Client: My target is a CHY-type domain-containing protein: MTAWENAGHQVALRGVRMDAHTRCAHYHSLIDVIALKHHCCGIYYPCHLCHGELAGHEAMPWPADKFDEPAVLCGVCSTQLSPAQYLEADSCPNCQALFNPGCKAHRHLYFEADSGS

My starting design is a 63-residue minibinder: SPERRAYNQMMTLLRLMRELGYFDNPNRTFEDFAETLRENLGGHPWYKLHLKDGRQAFKDFMQ

Predicted starting complex, target first:
Amino acid sequence: MTAWENAGHQVALRGVRMDAHTRCAHYHSLIDVIALKHHCCGIYYPCHLCHGELAGHEAMPWPADKFDEPAVLCGVCSTQLSPAQYLEADSCPNCQALFNPGCKAHRHLYFEADSGS
Amino acid sequence: SPERRAYNQMMTLLRLMRELGYFDNPNRTFEDFAETLRENLGGHPWYKLHLKDGRQAFKDFMQ
């Protein structure tokens, strides 16, 4: 397991060719700087494709009844955000790193959507 | 304030670009930086709304 702890990331974190700010082989633009906790294993991955390549099991979207628990990592400063906080933010509340809005277009890959909202 | 938030977002982008080697070329201008943001942020409305704060942040960063 490639747990990345350099620069203050003290969480279980894996990614394919991941850099220090959690950019990966699949998404490595200037603002691709988040990782997402996968409920199936409790490990952060920069994207669903990284999970698919590394995890060895199917992804479980983060449960809607846990949207107040930490599940998004800012790869720049290691601040953790809940899905509720992340979905309302365009940048990290701690370091102001911009988040790629395109990631929210794929929210159904990471966050359970069927709680009736 | 929105202006302070935008300034801080710009400063973070500038620091990240420095870490990626963007400023290894010492002749980077604000116009180069603005074009780089346009290319990387595309249709994201943020860059159009906050480019003035970007000029000030760039000026402060380069001091």

How does it sit on the target?

Consultant: All the structures and binding outcomes here come from computation, not measurement. The binder lays its first helix across a surface made mostly of loops. On that helix, Gln9 hydrogen-bonds to target Ser91, Thr12 to the backbone of target Cys95, and Glu19 to target His21, while Arg5 forms a salt bridge with target Asp90. Binder Leu13, Met17 and Leu20 gather around target Leu30, and binder Leu16 meets target Val76. Further along, binder Leu41, His44 and Trp46 rest against target Ile31, Pro101 and Leu98, respectively.

Client: How do Asn8His and His50Trp together affect recognition of the target?

Consultant: Predicted recognition improves, making this mutant the current lead. Binder position 8 lies against target Gln96 either way. In the third helix, His50 has no steady contact, whereas Trp50 covers target Leu98, which binder Trp46 releases. A broad aromatic ring plausibly suits that leucine, though this mutant alone cannot separate the substitutions.

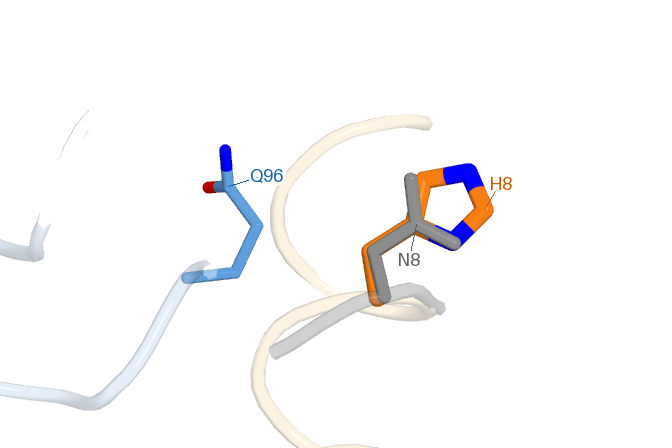
Asn8His beside target Gln96, with the old side chain gray, the new one orange and the target blue. In every panel, a dashed line is a polar contact in that particular model; the text goes by what most predictions agree on, which may be fewer bonds.

Client: Does binding get worse or better with His44Arg?

Consultant: Worse, most likely, so His44 stays. This loop histidine rests on target Pro101, which arginine only grazes. A compact ring probably fits against proline better than a long, flexible, charged chain.

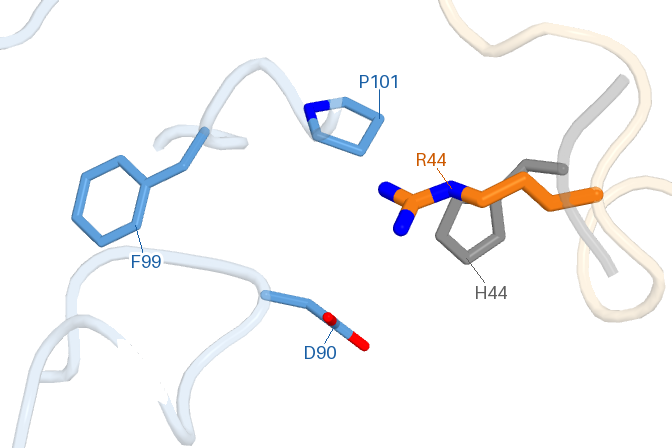
His44Arg with target Asp90, Phe99 and Pro101.

Client: How does Asn40Leu compare with the current lead in affinity?

Consultant: It is predicted to outperform the lead, and replaces it. In the second helix, Asn40 merely brushes target Ser29, Leu30 and Ile31. Leucine settles against the latter two, and binder Leu41 gains contact with target Pro101. The likely benefit is a hydrophobic side chain meeting a hydrophobic patch.

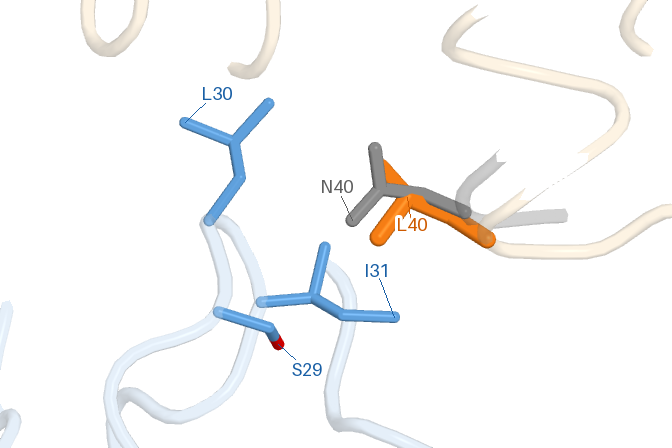
Asn40Leu with target Ser29, Leu30 and Ile31.

Client: Tighter or looser binding after His8Asn?

Consultant: Neither, really, in the predictions, so the lead keeps His8. Both side chains lie against target Gln96. This reversal suggests that Trp50 supplies the gain in the earlier pair.

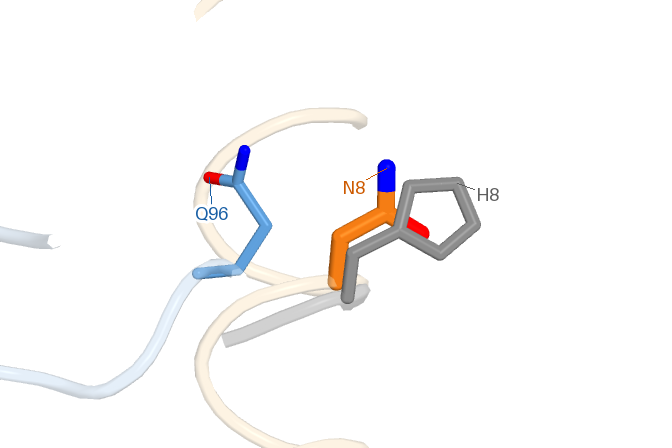
His8Asn beside target Gln96.

Client: What does Leu40Ser do to recognition?

Consultant: Predicted recognition suffers, and Leu40 stays. Serine still touches target Ile31 but loses target Leu30, and seems too small and polar to cover the patch.

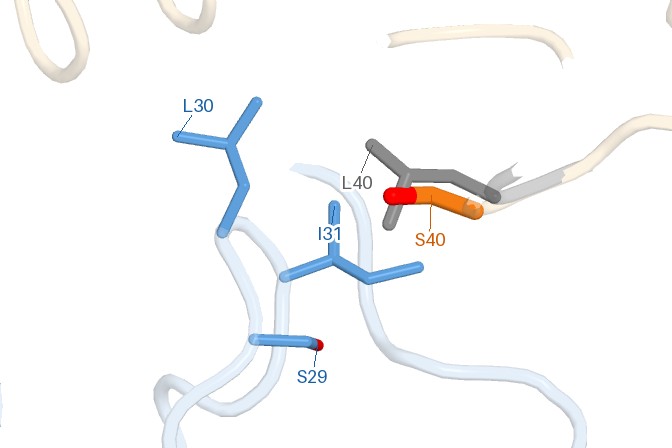
Leu40Ser with target Ser29, Leu30 and Ile31.

Client: Is binding worse or better with Gln9Arg plus Met10Trp?

Consultant: Far worse, most likely, so neither is kept. In the lead, Gln9 hydrogen-bonds to target Ser91 and leans on target Leu98, which binder Met10 hardly reaches. The mutant cannot be placed reliably on the target, so its contacts offer no explanation, and neither substitution can be singled out.

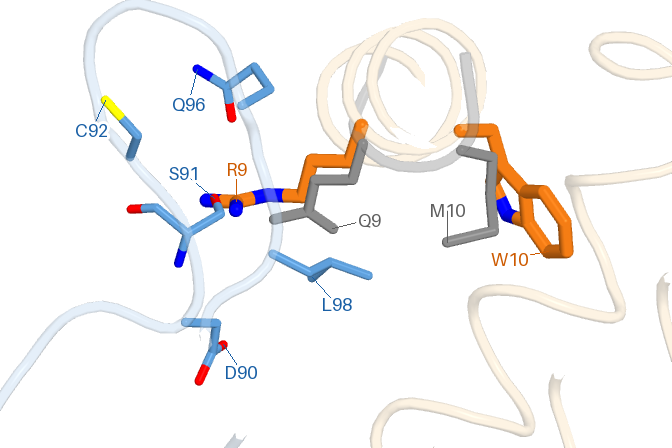
Gln9Arg and Met10Trp laid onto the earlier design's pose, near target Ser91, Gln96 and Leu98.

Client: How does the affinity of Gln9His compare with the lead's?

Consultant: It is predicted to fall far short, so Gln9 stays. Again no trustworthy arrangement emerges. Histidine can form hydrogen bonds, but its rigid ring may be unable to reproduce glutamine's reach to target Ser91.

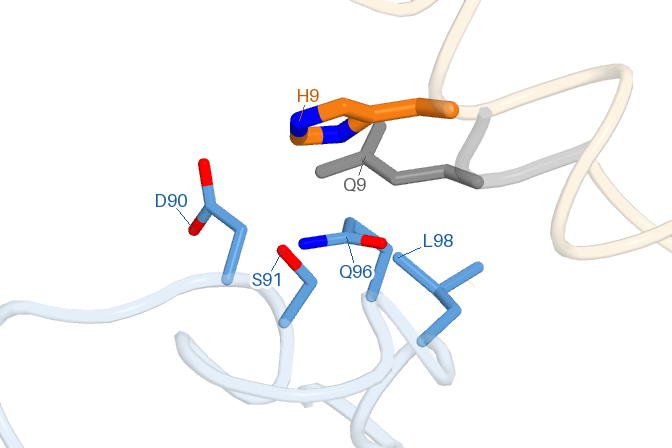
Gln9His with target Asp90, Ser91, Gln96 and Leu98.

Client: Tighter or looser after Trp46Lys?

Consultant: Much tighter, by prediction, and this becomes the current lead. With binder Trp50 on target Leu98, the loop's Trp46 has no steady partner. Lysine lies along target Asp90 and forms a salt bridge with it, and Trp50 now touches that aspartate too. Exchanging an idle ring for a complementary charge probably explains the gain.

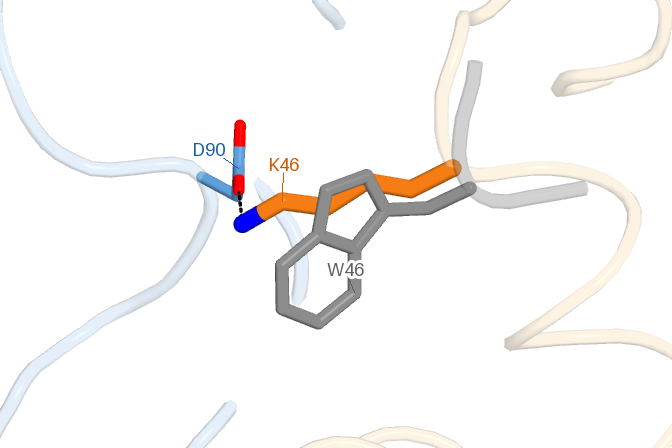
Trp46Lys beside target Asp90.

Client: Help me understand the effect of Gln9Ala on recognition.

Consultant: Recognition is expected to suffer, so the lead stands. Alanine keeps contact with target Leu98, and binder Met10 joins it there, but the hydrogen bond and packing with target Ser91 disappear. The added nonpolar contact apparently cannot compensate.

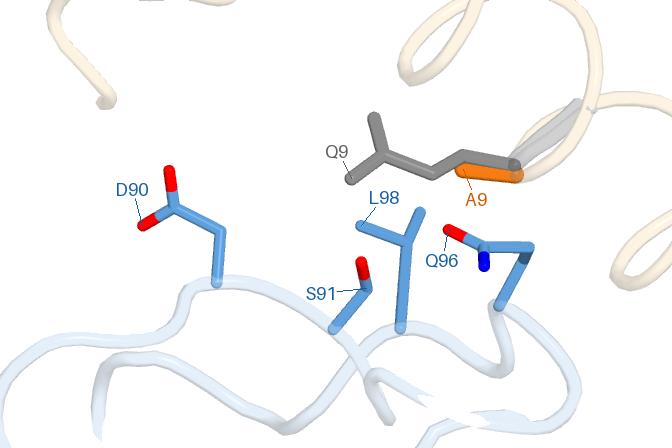
Gln9Ala with target Asp90, Ser91, Gln96 and Leu98.

Client: Do Thr12Asn and Leu16Tyr together make binding worse or better?

Consultant: Far worse, in the predictions, and both are dropped. Asn12 preserves the hydrogen bond to the backbone of target Cys95 and the contact with Gln96, but loses Ala97. Tyr16 leaves target Val76 for His21, Arg23 and Leu30, hydrogen-bonding to the arginine. Meanwhile, binder Glu19 loses its bond to target His21, and binder His8 and Leu41 part from target Gln96 and Ile31. The larger tyrosine may unsettle the interface, but either substitution could be responsible.

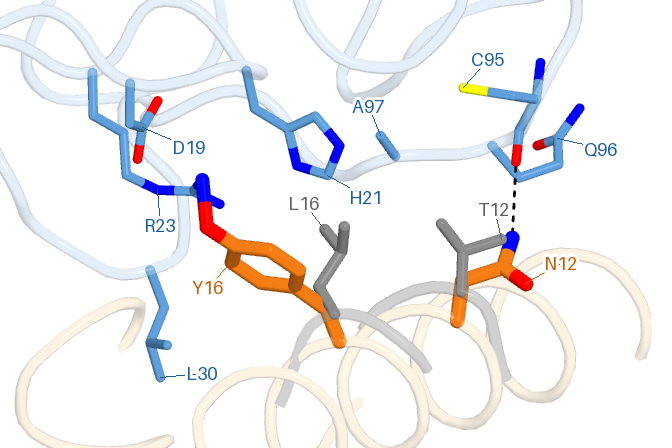
Thr12Asn and Leu16Tyr with target His21, Arg23, Leu30, Cys95, Gln96 and Ala97.

Client: Where does Leu41Asp stand against the lead in affinity?

Consultant: Its computed affinity falls far short, so Leu41 stays. This second-helix leucine spans target Ile31 and Pro101. Aspartate only skims the proline, which binder His44 also loses. Binder Arg5 gains a salt bridge with target Asp90 and binder Leu16 reaches target His21, but putting a charge against a nonpolar surface probably costs much more.

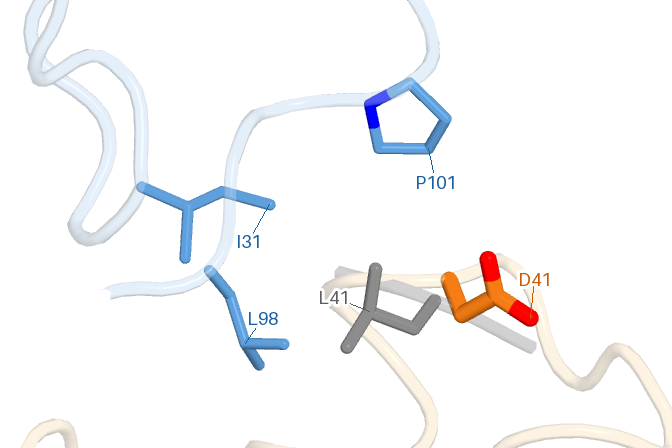
Leu41Asp with target Ile31, Leu98 and Pro101.

Client: Tighter or looser with Leu16Trp?

Consultant: Much looser, as modelled, so Leu16 remains. Leucine fits against target Val76, whereas the mutant has no dependable placement. Tryptophan may simply be too bulky, which would agree with the tyrosine-containing mutant.

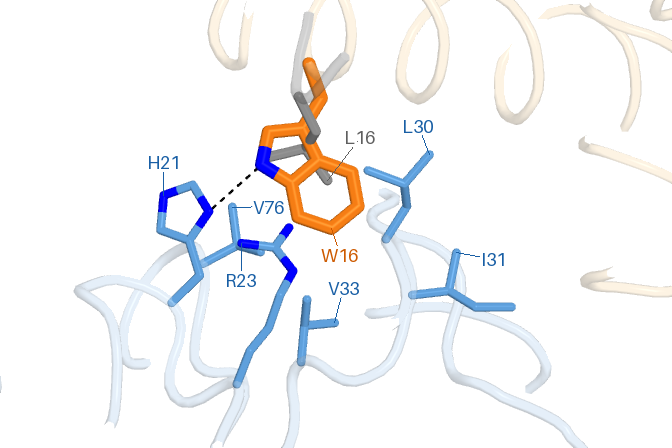
Leu16Trp with target His21, Arg23, Leu30 and Val76.

Client: How does Arg5Lys affect recognition?

Consultant: Predicted recognition looks essentially the same, and the lead keeps Arg5. Despite its salt bridge in the starting design, this arginine only grazes target Gln96 in the lead. Lysine similarly brushes target Ser91 and Gln96, so neither seems to contribute much.

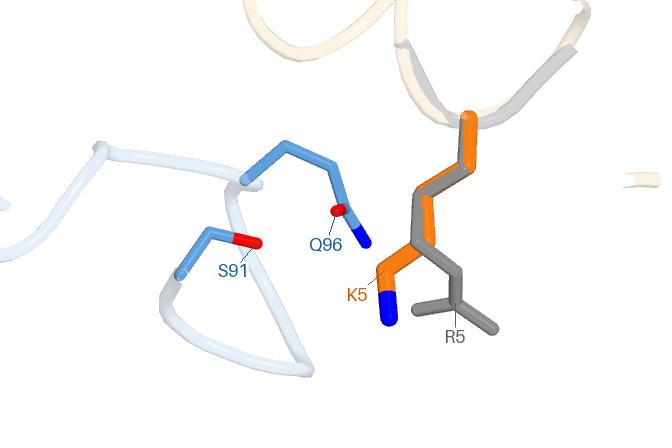
Arg5Lys with target Ser91 and Gln96.

Client: Does binding get worse or better with Trp50Tyr?

Consultant: Worse, most likely, so Trp50 stays. Tryptophan spans target Asp90 and Leu98, while tyrosine reaches only the leucine. Binder Leu20 gains target Leu30, but binder Leu41 loses target Ile31 and Pro101, and binder Lys46 no longer nestles against Asp90. The larger ring may help seat this whole side of the binder.

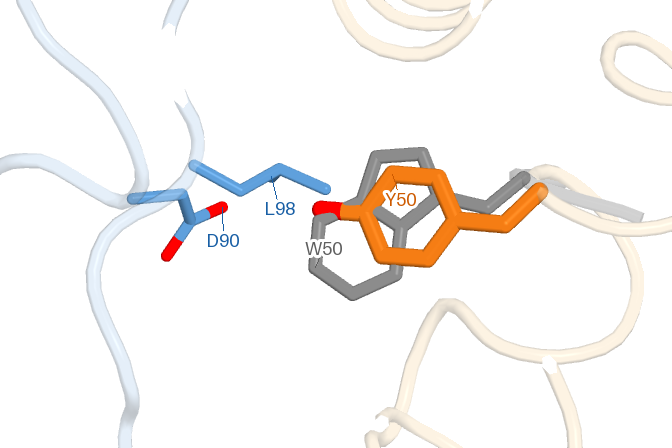
Trp50Tyr with target Asp90 and Leu98.

Client: How does Gln9Lys compare with the lead in affinity?

Consultant: It is predicted to fall short, and Gln9 is retained. Lysine still touches target Ser91 and Leu98, but hydrogen-bonds to target Gln96 instead of Ser91, while binder His44 gains a bond to target Asp90. As with alanine, losing the bond to Ser91 appears costly.

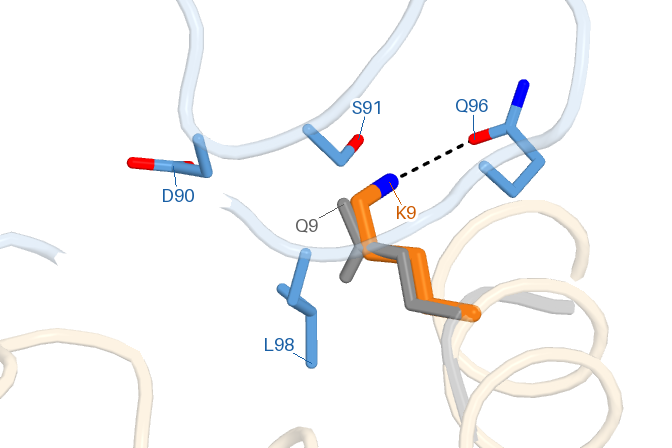
Gln9Lys with target Asp90, Ser91, Gln96 and Leu98.

Client: Tighter or looser after Glu19Lys with Leu40Tyr?

Consultant: Much looser, by prediction, so neither is adopted. Lys19 touches target His21 without glutamate's hydrogen bond. Tyr40 adds target Ser29 to the contacts with Leu30 and Ile31, and binder Leu16 gains His21, but binder Leu41 loses Ile31. The missing bond, crowding by tyrosine, or both could account for the drop.

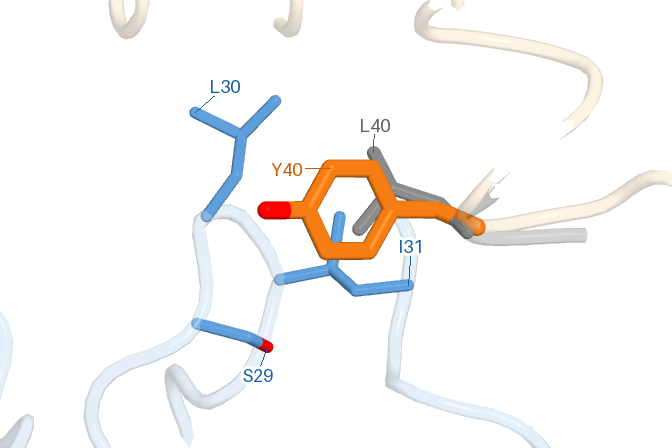
Leu40Tyr with target Ser29, Leu30 and Ile31.

Client: Which design ranks best overall?

Consultant: The one carrying Asn8His, Asn40Leu, Trp46Lys and His50Trp. It is predicted to bind far better than the start, with a confidently modelled interface. Its sequence is: SPERRAYHQMMTLLRLMRELGYFDNPNRTFEDFAETLRELLGGHPKYKLWLKDGRQAFKDFMQ

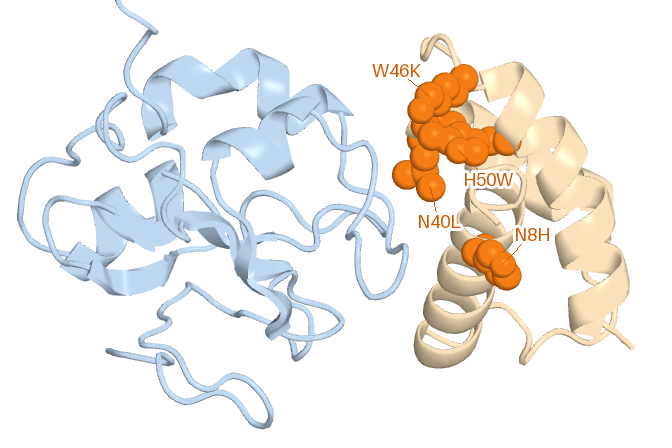
The whole final complex, with the target pale blue, the binder pale orange and the side chains that differ from the start as orange spheres.

Client: What does this target want from a binder?

Consultant: The predictions favor hydrophobic coverage with well-placed polar partners. On the binder's first helix, that means Gln9 bonding to target Ser91, Thr12 to the backbone of target Cys95 and Glu19 to target His21, although Thr12 and Glu19 are varied only alongside other substitutions. Medium-sized nonpolar side chains suit the oily patches: binder Leu13, Met17 and Leu40 on target Leu30, binder Leu16 on target Val76, and binder Leu41 across target Ile31 and Pro101. Beyond these, the predictions favor a compact ring at binder position 44 for Pro101, a positive charge at 46 for target Asp90, and a broad aromatic at 50 for target Leu98. Binder positions 5 and 8 tolerate the modest exchanges considered. The predictions argue against replacing Gln9, putting bulky rings at 16, small polar residues at 40, a negative charge at 41 or arginine at 44, and shrinking the ring at 50.